Mutations in a nanobody designed against a DjlA N-terminal domain protein

The target is a co-chaperone DjlA N-terminal domain-containing protein from the PVC group.

Target sequence: MTHVKNLSSDQKKCHLRNLTALAMKDGKLAQSERDLLEVIAREWGFSQKEMDAVAAHPNTIEFKIPGDPDARFHMLYDFIEMMIIDGELKNVERELCEAMTERLGFPQTAIRTIINGILEGNRNLSDPDDIRAGLRRKILGH

Starting nanobody, numbered sequentially along the chain: DVQLQASGGGSVQAGGSLRLSCVASQNISRFRFMGWYRQVPGSQRERVALISKRPSIYAGSVEGRFTISRDNAKNSIYLQMNNLKPEDSAVYYCRALVGGIYWGQGTQVTVSS

The two are predicted to dock like this:
Amino acid sequence: MTHVKNLSSDQKKCHLRNLTALAMKDGKLAQSERDLLEVIAREWGFSQKEMDAVAAHPNTIEFKIPGDPDARFHMLYDFIEMMIIDGELKNVERELCEAMTERLGFPQTAIRTIINGILEGNRNLSDPDDIRAGLRRKILGH
Amino acid sequence: DVQLQASGGGSVQAGGSLRLSCVASQNISRFRFMGWYRQVPGSQRERVALISKRPSIYAGSVEGRFTISRDNAKNSIYLQMNNLKPEDSAVYYCRALVGGIYWGQGTQVTVSS
């Protein structure tokens, strides 16, 4: 989580808002998506109270994406992990993923690379932190 | 493939304690998260507690009474349930996210008034 420690509170809240919106795309959170959202939010340092506040008042959250590409990669990784938790990528999810990928400043080829890396790493029971770090190196070149 | 084996359920009077165990067939130190869920007939499964590398997450109704823990050497997680109430009666399931979502078989907890 080194890359997220230097982010402002507003940048972190923006990420949480975006993940919450993805999880509620049909107006309802599936249990798997809710559980993963809360795990990710705790990794970003949010309490349950802060998570509830963001979910209740998303319109108060300013759009703020970090300049640091490592932090932006982490945001993209979390977004894709949430999207594929149920194992199937639908057209609506692809459109949302393509938009977020562009907004975070990554080529569209990053989507398939990250999806395949997560699926392969999970099948091999790799440490989730190692999966993300390996994909970061592959996509950012360092 | 991951198999999860839950155990430790039983009958207890209100105010009593039980400890549930869940053993995984694989190294749990690499799992994204594990957790305990419970289900009353006719209802959806309800999250009780989650454990990952960060502080554990609890349902509000059990916070302060239940404690989730893990033992990586035994590939196990546990749920210590104290001050049990009749509304805690349910079938309890363990769950893991590790490349897919895996569920254990349930273990019945019954709390009498």

All structures and binding effects here are computed, not measured, and may be mistaken.

Step 1. The binder's CDR2 Leu50 packs against target Asp35, and its CDR3 Leu97 against target Ile85. The model says that p.Leu50Phe with p.Leu97Gly greatly weakens the interface, and the starting design stays the running best. No reliable pose emerges. Phenylalanine may crowd Asp35, while glycine removes a hydrophobic contact and loosens the loop; either could be responsible.

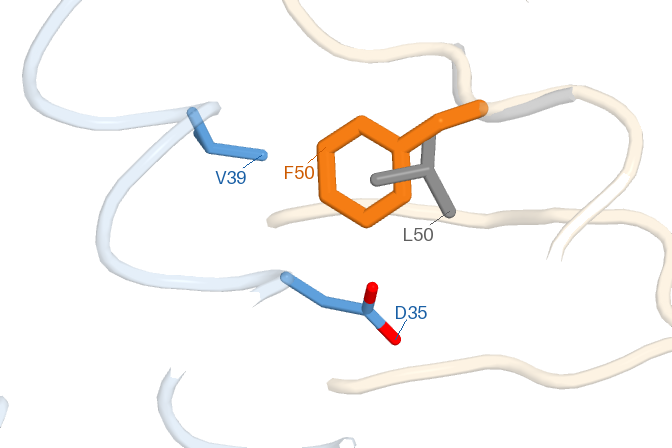
The p.Leu50Phe variant laid onto the earlier pose near target Asp35 and Val39, with the old side chain gray, the new one orange and target residues blue. Each close-up shows one of several predicted models, with close polar atoms joined by dashes; the discussion ignores those that don't recur across predictions.

Step 2. Mutations p.Ser29Asn and p.Ser56Thr replace a CDR1 serine with no lasting target contact and a CDR2 serine that grazes target Arg42. Next to the running best, this variant is predicted to bind far better, and both mutations are carried forward. Neither new residue holds a steady contact. However, binder Pro55 now packs on target Arg42 and Glu43, and binder Ile57 on target Val39, while binder Arg54 leaves Arg42. The benefit may be indirect, through a resettling of CDR2.

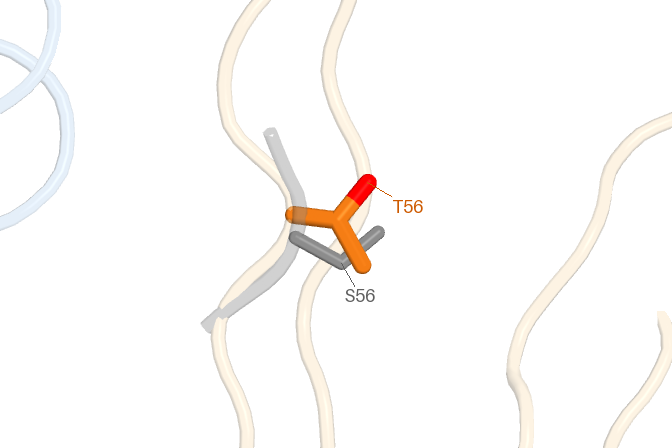
The p.Ser56Thr site, with no target residue close enough to draw.

Step 3. In CDR3, Val98 brushes target Leu125, and Ile101 brushes target Ser32 and Asp86. Bearing p.Val98Leu and p.Ile101Leu, the binder is expected to bind with about unchanged strength, and neither is kept. The leucines pack more fully on Leu125 and Ser32 respectively, but binder Arg95 loses its salt bridge to target Asp35. These changes may offset each other.

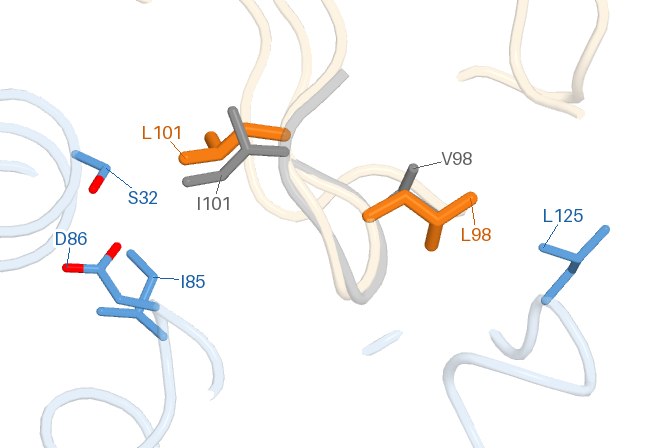
Mutations p.Ile101Leu and p.Val98Leu with target Ser32, Ile85, Asp86 and Leu125.

Step 4. The binder is altered in CDR1 by p.Gln26Trp and p.Arg32Tyr. Gln26 packs on target Leu125, while Arg32 lies against target Leu36, Glu81 and Pro128 and forms salt bridges with Glu43 and Glu81. The modelled grip is greatly loosened, and the pair is dropped. Trp26 still meets Leu125. Tyr32 hydrogen-bonds to Glu81 and packs on target Ile85 and Pro128, and binder Arg54 takes up a bridge to Glu81. A neutral ring probably suits this acidic site less than arginine, though the tryptophan may also contribute.

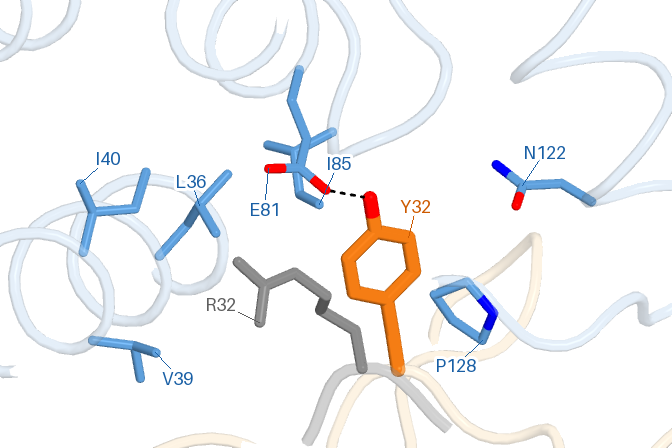
Mutation p.Arg32Tyr amid target Leu36, Glu81, Ile85 and Pro128.

Step 5. Mutation p.Arg32Ala shortens the arginine that bridges target Glu43 and Glu81, and p.Val98Lys replaces the valine at the edge of target Leu125. The variant is predicted to be strongly affinity-lowering and is discarded. The model cannot place it with confidence. Alanine offers the glutamates no countercharge, consistent with step 4, but a lysine beside hydrophobic Leu125 could be costly too.

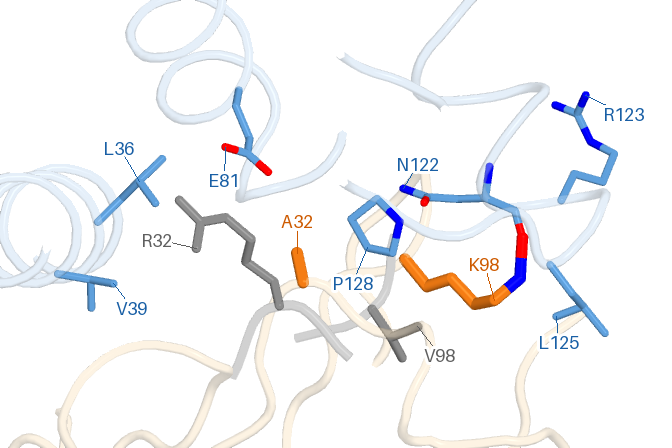
Mutations p.Arg32Ala and p.Val98Lys with target Leu36, Glu81, Arg123 and Leu125.

Step 6. CDR1 Phe33 rests on the target helix at Asp35, Leu36 and Val39, and CDR3 Gly99 lightly touches target Asn122. According to the model, p.Phe33Trp with p.Gly99Lys weakens the interface severely, so the running best stands. There is no dependable pose to inspect. The larger ring may fit the helix poorly, or CDR3 may need glycine's backbone freedom.

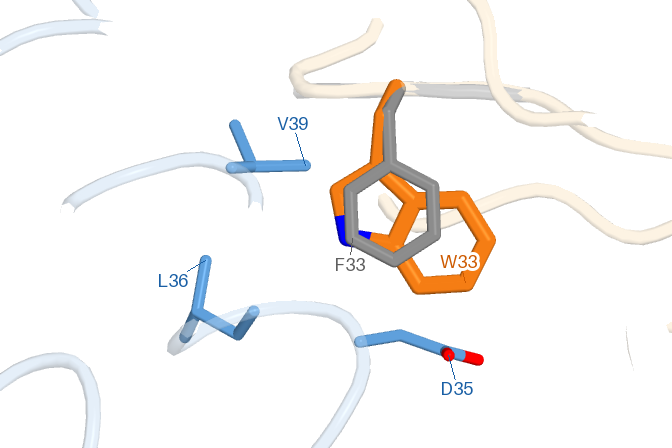
The p.Phe33Trp variant laid onto the earlier pose beside target Asp35, Leu36 and Val39.

Step 7. Mutation p.Phe31Trp enlarges a CDR1 ring that skims target Pro128, and p.Leu50Val shortens the leucine on target Asp35. Against the running best, the variant is computed to bind far worse and is set aside. Its pose is uncertain. With step 1, this suggests that position 50 prefers leucine's size, although both replacements came with another mutation.

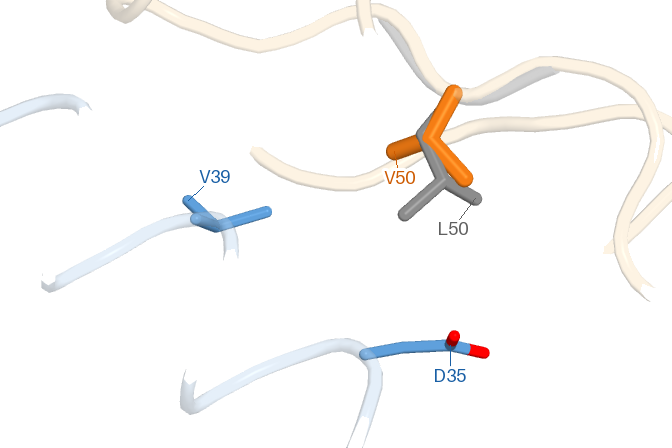
The p.Leu50Val variant laid onto the earlier pose beside target Asp35 and Val39.

Step 8. CDR1 Arg30 packs on target Leu125, and CDR2 Ile57 spans target Glu38, Val39 and Arg42. With p.Arg30Ser and p.Ile57Val, the binder is predicted to bind much less strongly, and neither is retained. Ser30 still reaches Leu125, but Val57 keeps only Glu38. The lost packing may matter, as may the removal of a positive charge near target Asp127.

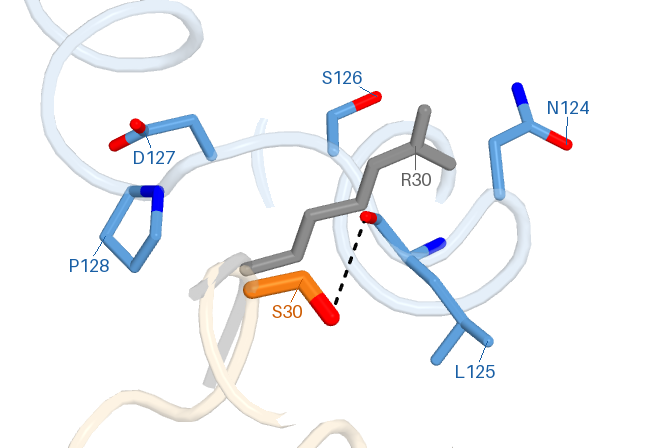
Mutation p.Arg30Ser beside the target stretch from Asn124 to Pro128.

Step 9. The binder receives p.Phe33Trp, at the ring on target Asp35, Leu36 and Val39, and p.Pro55Tyr, at the CDR2 proline on target Val39, Arg42 and Glu43. Its predicted grip slackens greatly, and the running best is unchanged. No trustworthy pose results. Both mutations add bulk against the same helix, which may lack room for it.

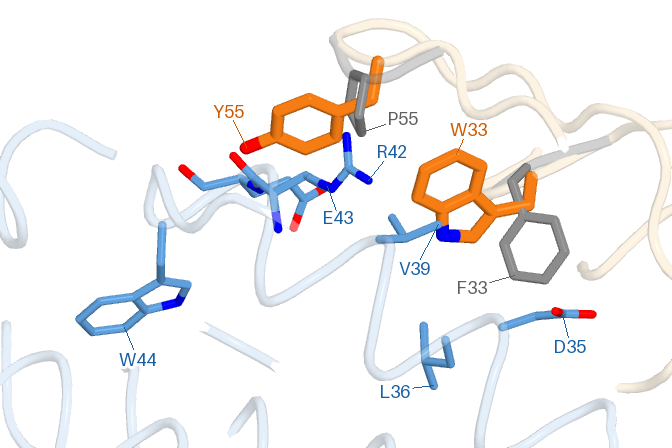
Mutations p.Pro55Tyr and p.Phe33Trp laid onto the earlier pose along target Asp35, Leu36, Val39, Arg42 and Glu43.

Step 10. Mutations p.Arg95Leu and p.Leu97Ile lie in CDR3, where Arg95 hydrogen-bonds to target Ser32 and forms a salt bridge with Asp35, and Leu97 packs on target Ile85. The variant is modelled as affinity-enhancing and becomes the running best. Leu95 only grazes Asp35, and Ile97 only grazes Ile85. Binder Tyr37 loses its packing on Asp35, and binder Arg32 comes near the like-charged target Arg132. The contacts do not explain the gain, but they suggest that the Arg95 salt bridge is dispensable.

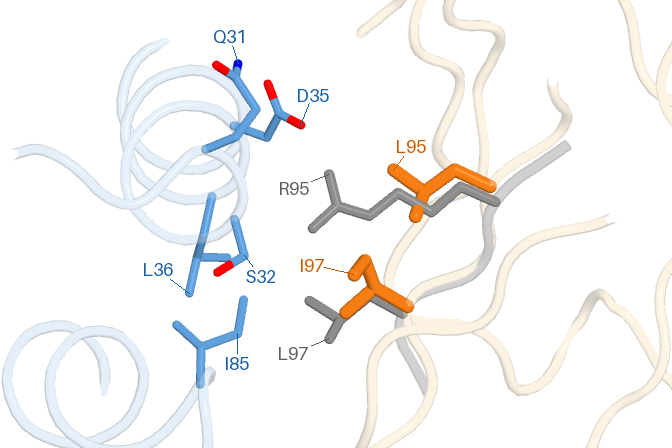
Mutations p.Arg95Leu and p.Leu97Ile with target Ser32, Asp35 and Ile85.

Step 11. Binder Pro55 packs on target Val39, Arg42 and Glu43. The model indicates that p.Pro55Ala alone strengthens the interface, and it is carried forward. Ala55 keeps Arg42 and Glu43 but releases Val39. Binder Ser52 gains a hydrogen bond to Glu43, binder Arg54 packs on that glutamate, and binder Arg30 hydrogen-bonds to the backbone of target Asn122. A smaller, less constrained residue probably lets CDR2 settle around Glu43, in keeping with the poor showing of tyrosine here.

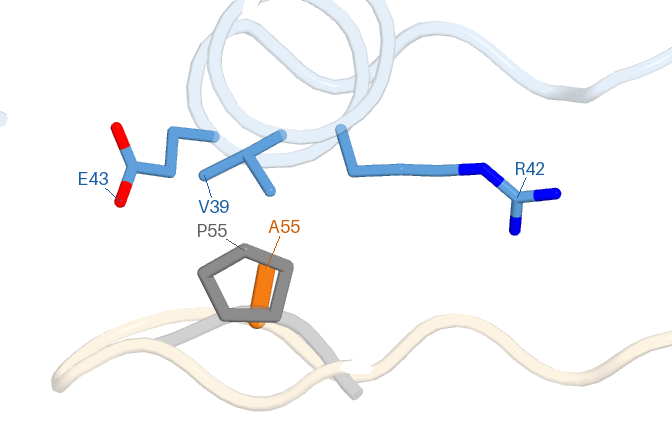
Mutation p.Pro55Ala facing target Val39, Arg42 and Glu43.

Step 12. Here p.Phe33Trp, at the ring on target Asp35, Leu36 and Val39, accompanies p.Arg54Tyr, at a CDR2 arginine that bridges target Glu43 and Asp129. Compared with the running best, predicted binding is far worse, and both are dropped. Trp33 keeps the helix contacts and adds target Ile85. Tyr54 packs on target Met1 and Glu43 and hydrogen-bonds to Asp129, while binder Arg30 loses its bond to target Asn122. The missing salt bridges are a plausible cause, but Trp33 has also fared badly with every partner.

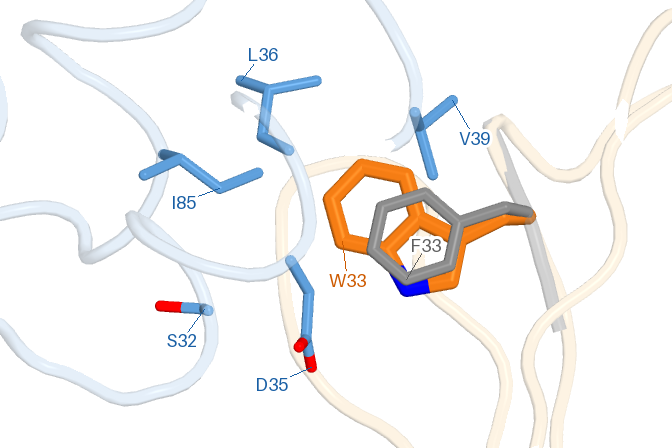
Mutation p.Phe33Trp with target Asp35, Leu36, Val39 and Ile85.

Step 13. Binder Ile57 covers target Glu38, Val39 and Arg42, and binder Ile101 packs on target Ser32. Carrying p.Ile57Val and p.Ile101Phe, the binder is expected to bind about as strongly as before, so the running best stays. Val57 now keeps all the isoleucine's partners, Phe101 moves to target Asp86, and nearby packing is reshuffled. Valine's tolerance here points toward p.Arg30Ser as the liability in step 8, although the background has changed.

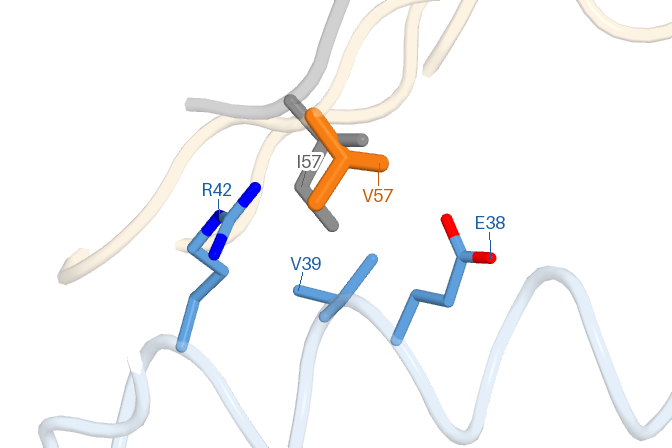
Mutation p.Ile57Val against target Glu38, Val39 and Arg42.

Step 14. The binder is altered by p.Phe33Met alone, replacing the ring on target Asp35, Leu36 and Val39. Its computed grip is loosened, and the mutation is not kept. Met33 touches the same residues, but binder Arg54 loses its packing and salt bridge with target Glu43, and binder Arg30 shifts its hydrogen bond from the backbone of target Asn122 to that of Leu125. A rigid ring of phenylalanine's size may position the neighboring loops better than flexible methionine or bulky tryptophan.

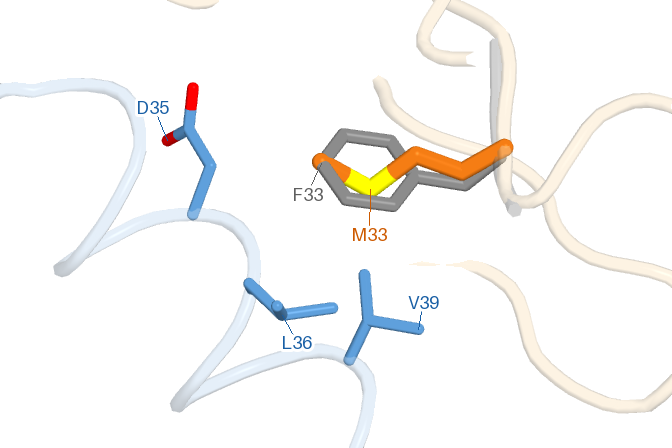
Mutation p.Phe33Met against target Asp35, Leu36 and Val39.

Step 15. Mutation p.Gln26Trp replaces the glutamine on target Leu125, and p.Ile57Lys the isoleucine on target Glu38, Val39 and Arg42. The prediction classes this variant as strongly affinity-lowering, and it is discarded. The pose shifts. Trp26 spreads along the target from Leu125 to Pro128, and Lys57 trades its packing for a salt bridge to Glu38. Binder Arg30 leaves target Asn122 and Leu125 for Asp127, and binder Arg32 leaves target Leu36. The new contacts seem not to repay those displaced, and either mutation could drive the shift.

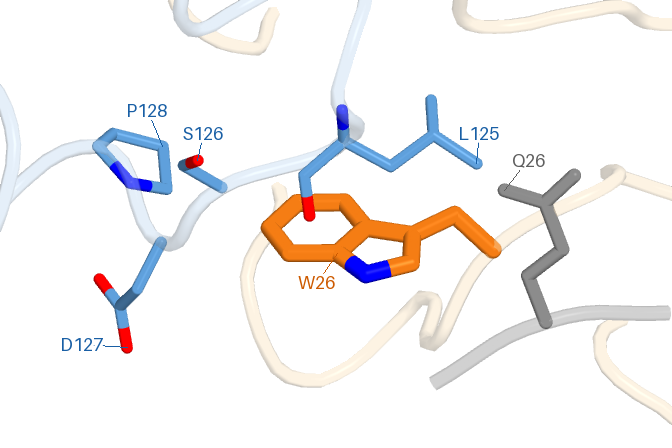
Mutation p.Gln26Trp beside target Leu125, Ser126, Asp127 and Pro128.

Step 16. CDR2 Ser52 hydrogen-bonds to target Glu43. The model finds that p.Ser52Gly weakens the interface, so serine stays. Gly52 makes no steady contact, binder Arg54 also lets go of Glu43, and binder Arg30 again moves from target Asn122 to Leu125. The serine hydroxyl probably helps organize the contacts around Glu43.

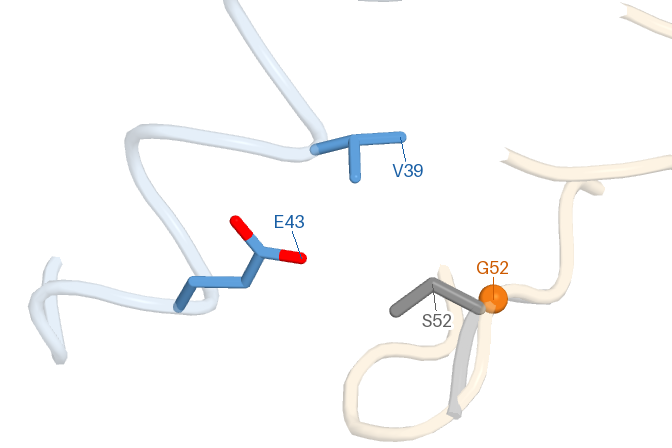
Mutation p.Ser52Gly near target Val39 and Glu43.

The best design overall is that of step 11, combining p.Ser29Asn, p.Pro55Ala, p.Ser56Thr, p.Arg95Leu and p.Leu97Ile. It is predicted to bind far better than the starting design, with a confidently modelled interface.

Final sequence: DVQLQASGGGSVQAGGSLRLSCVASQNINRFRFMGWYRQVPGSQRERVALISKRATIYAGSVEGRFTISRDNAKNSIYLQMNNLKPEDSAVYYCLAIVGGIYWGQGTQVTVSS

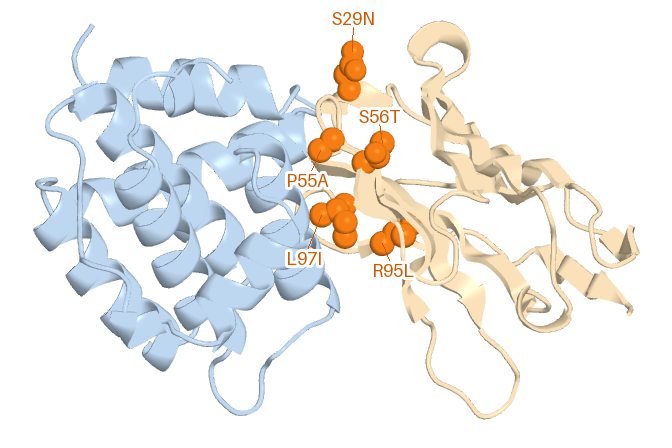
The final complex, with the target pale blue, the binder pale orange and side chains that differ from the start as orange spheres.

The predictions favor a binder that meets this target's acidic surface with positive and polar side chains. Binder Arg32 pairs with target Glu43 and Glu81, Arg54 with Glu43 and Asp129, and Ser52 donates a hydrogen bond to Glu43. Binder Lys53 bridges target Asp127 and Asp129, while framework Arg47 bridges Asp35 and Glu38 and Tyr37 hydrogen-bonds to Asp35, though these positions were never varied. Binder Arg30 holds the target at Asn122 and Leu125.

Along the target helix from Asp35 to Glu43, the predictions favor a close fit: phenylalanine at binder position 33, leucine at 50, alanine at 55, and isoleucine or valine at 57. Positions 95, 98 and 101 appear more permissive of hydrophobic replacements, and the Asn29 and Thr56 pair helps without steady contact. The predictions argue against methionine at 33 and glycine at 52. On the less certain evidence of paired mutations, they also disfavor removing the charge at 30, 32 or 54, placing larger aromatics at 26, 31, 33, 50 or 55, and introducing lysine at 57, 98 or 99.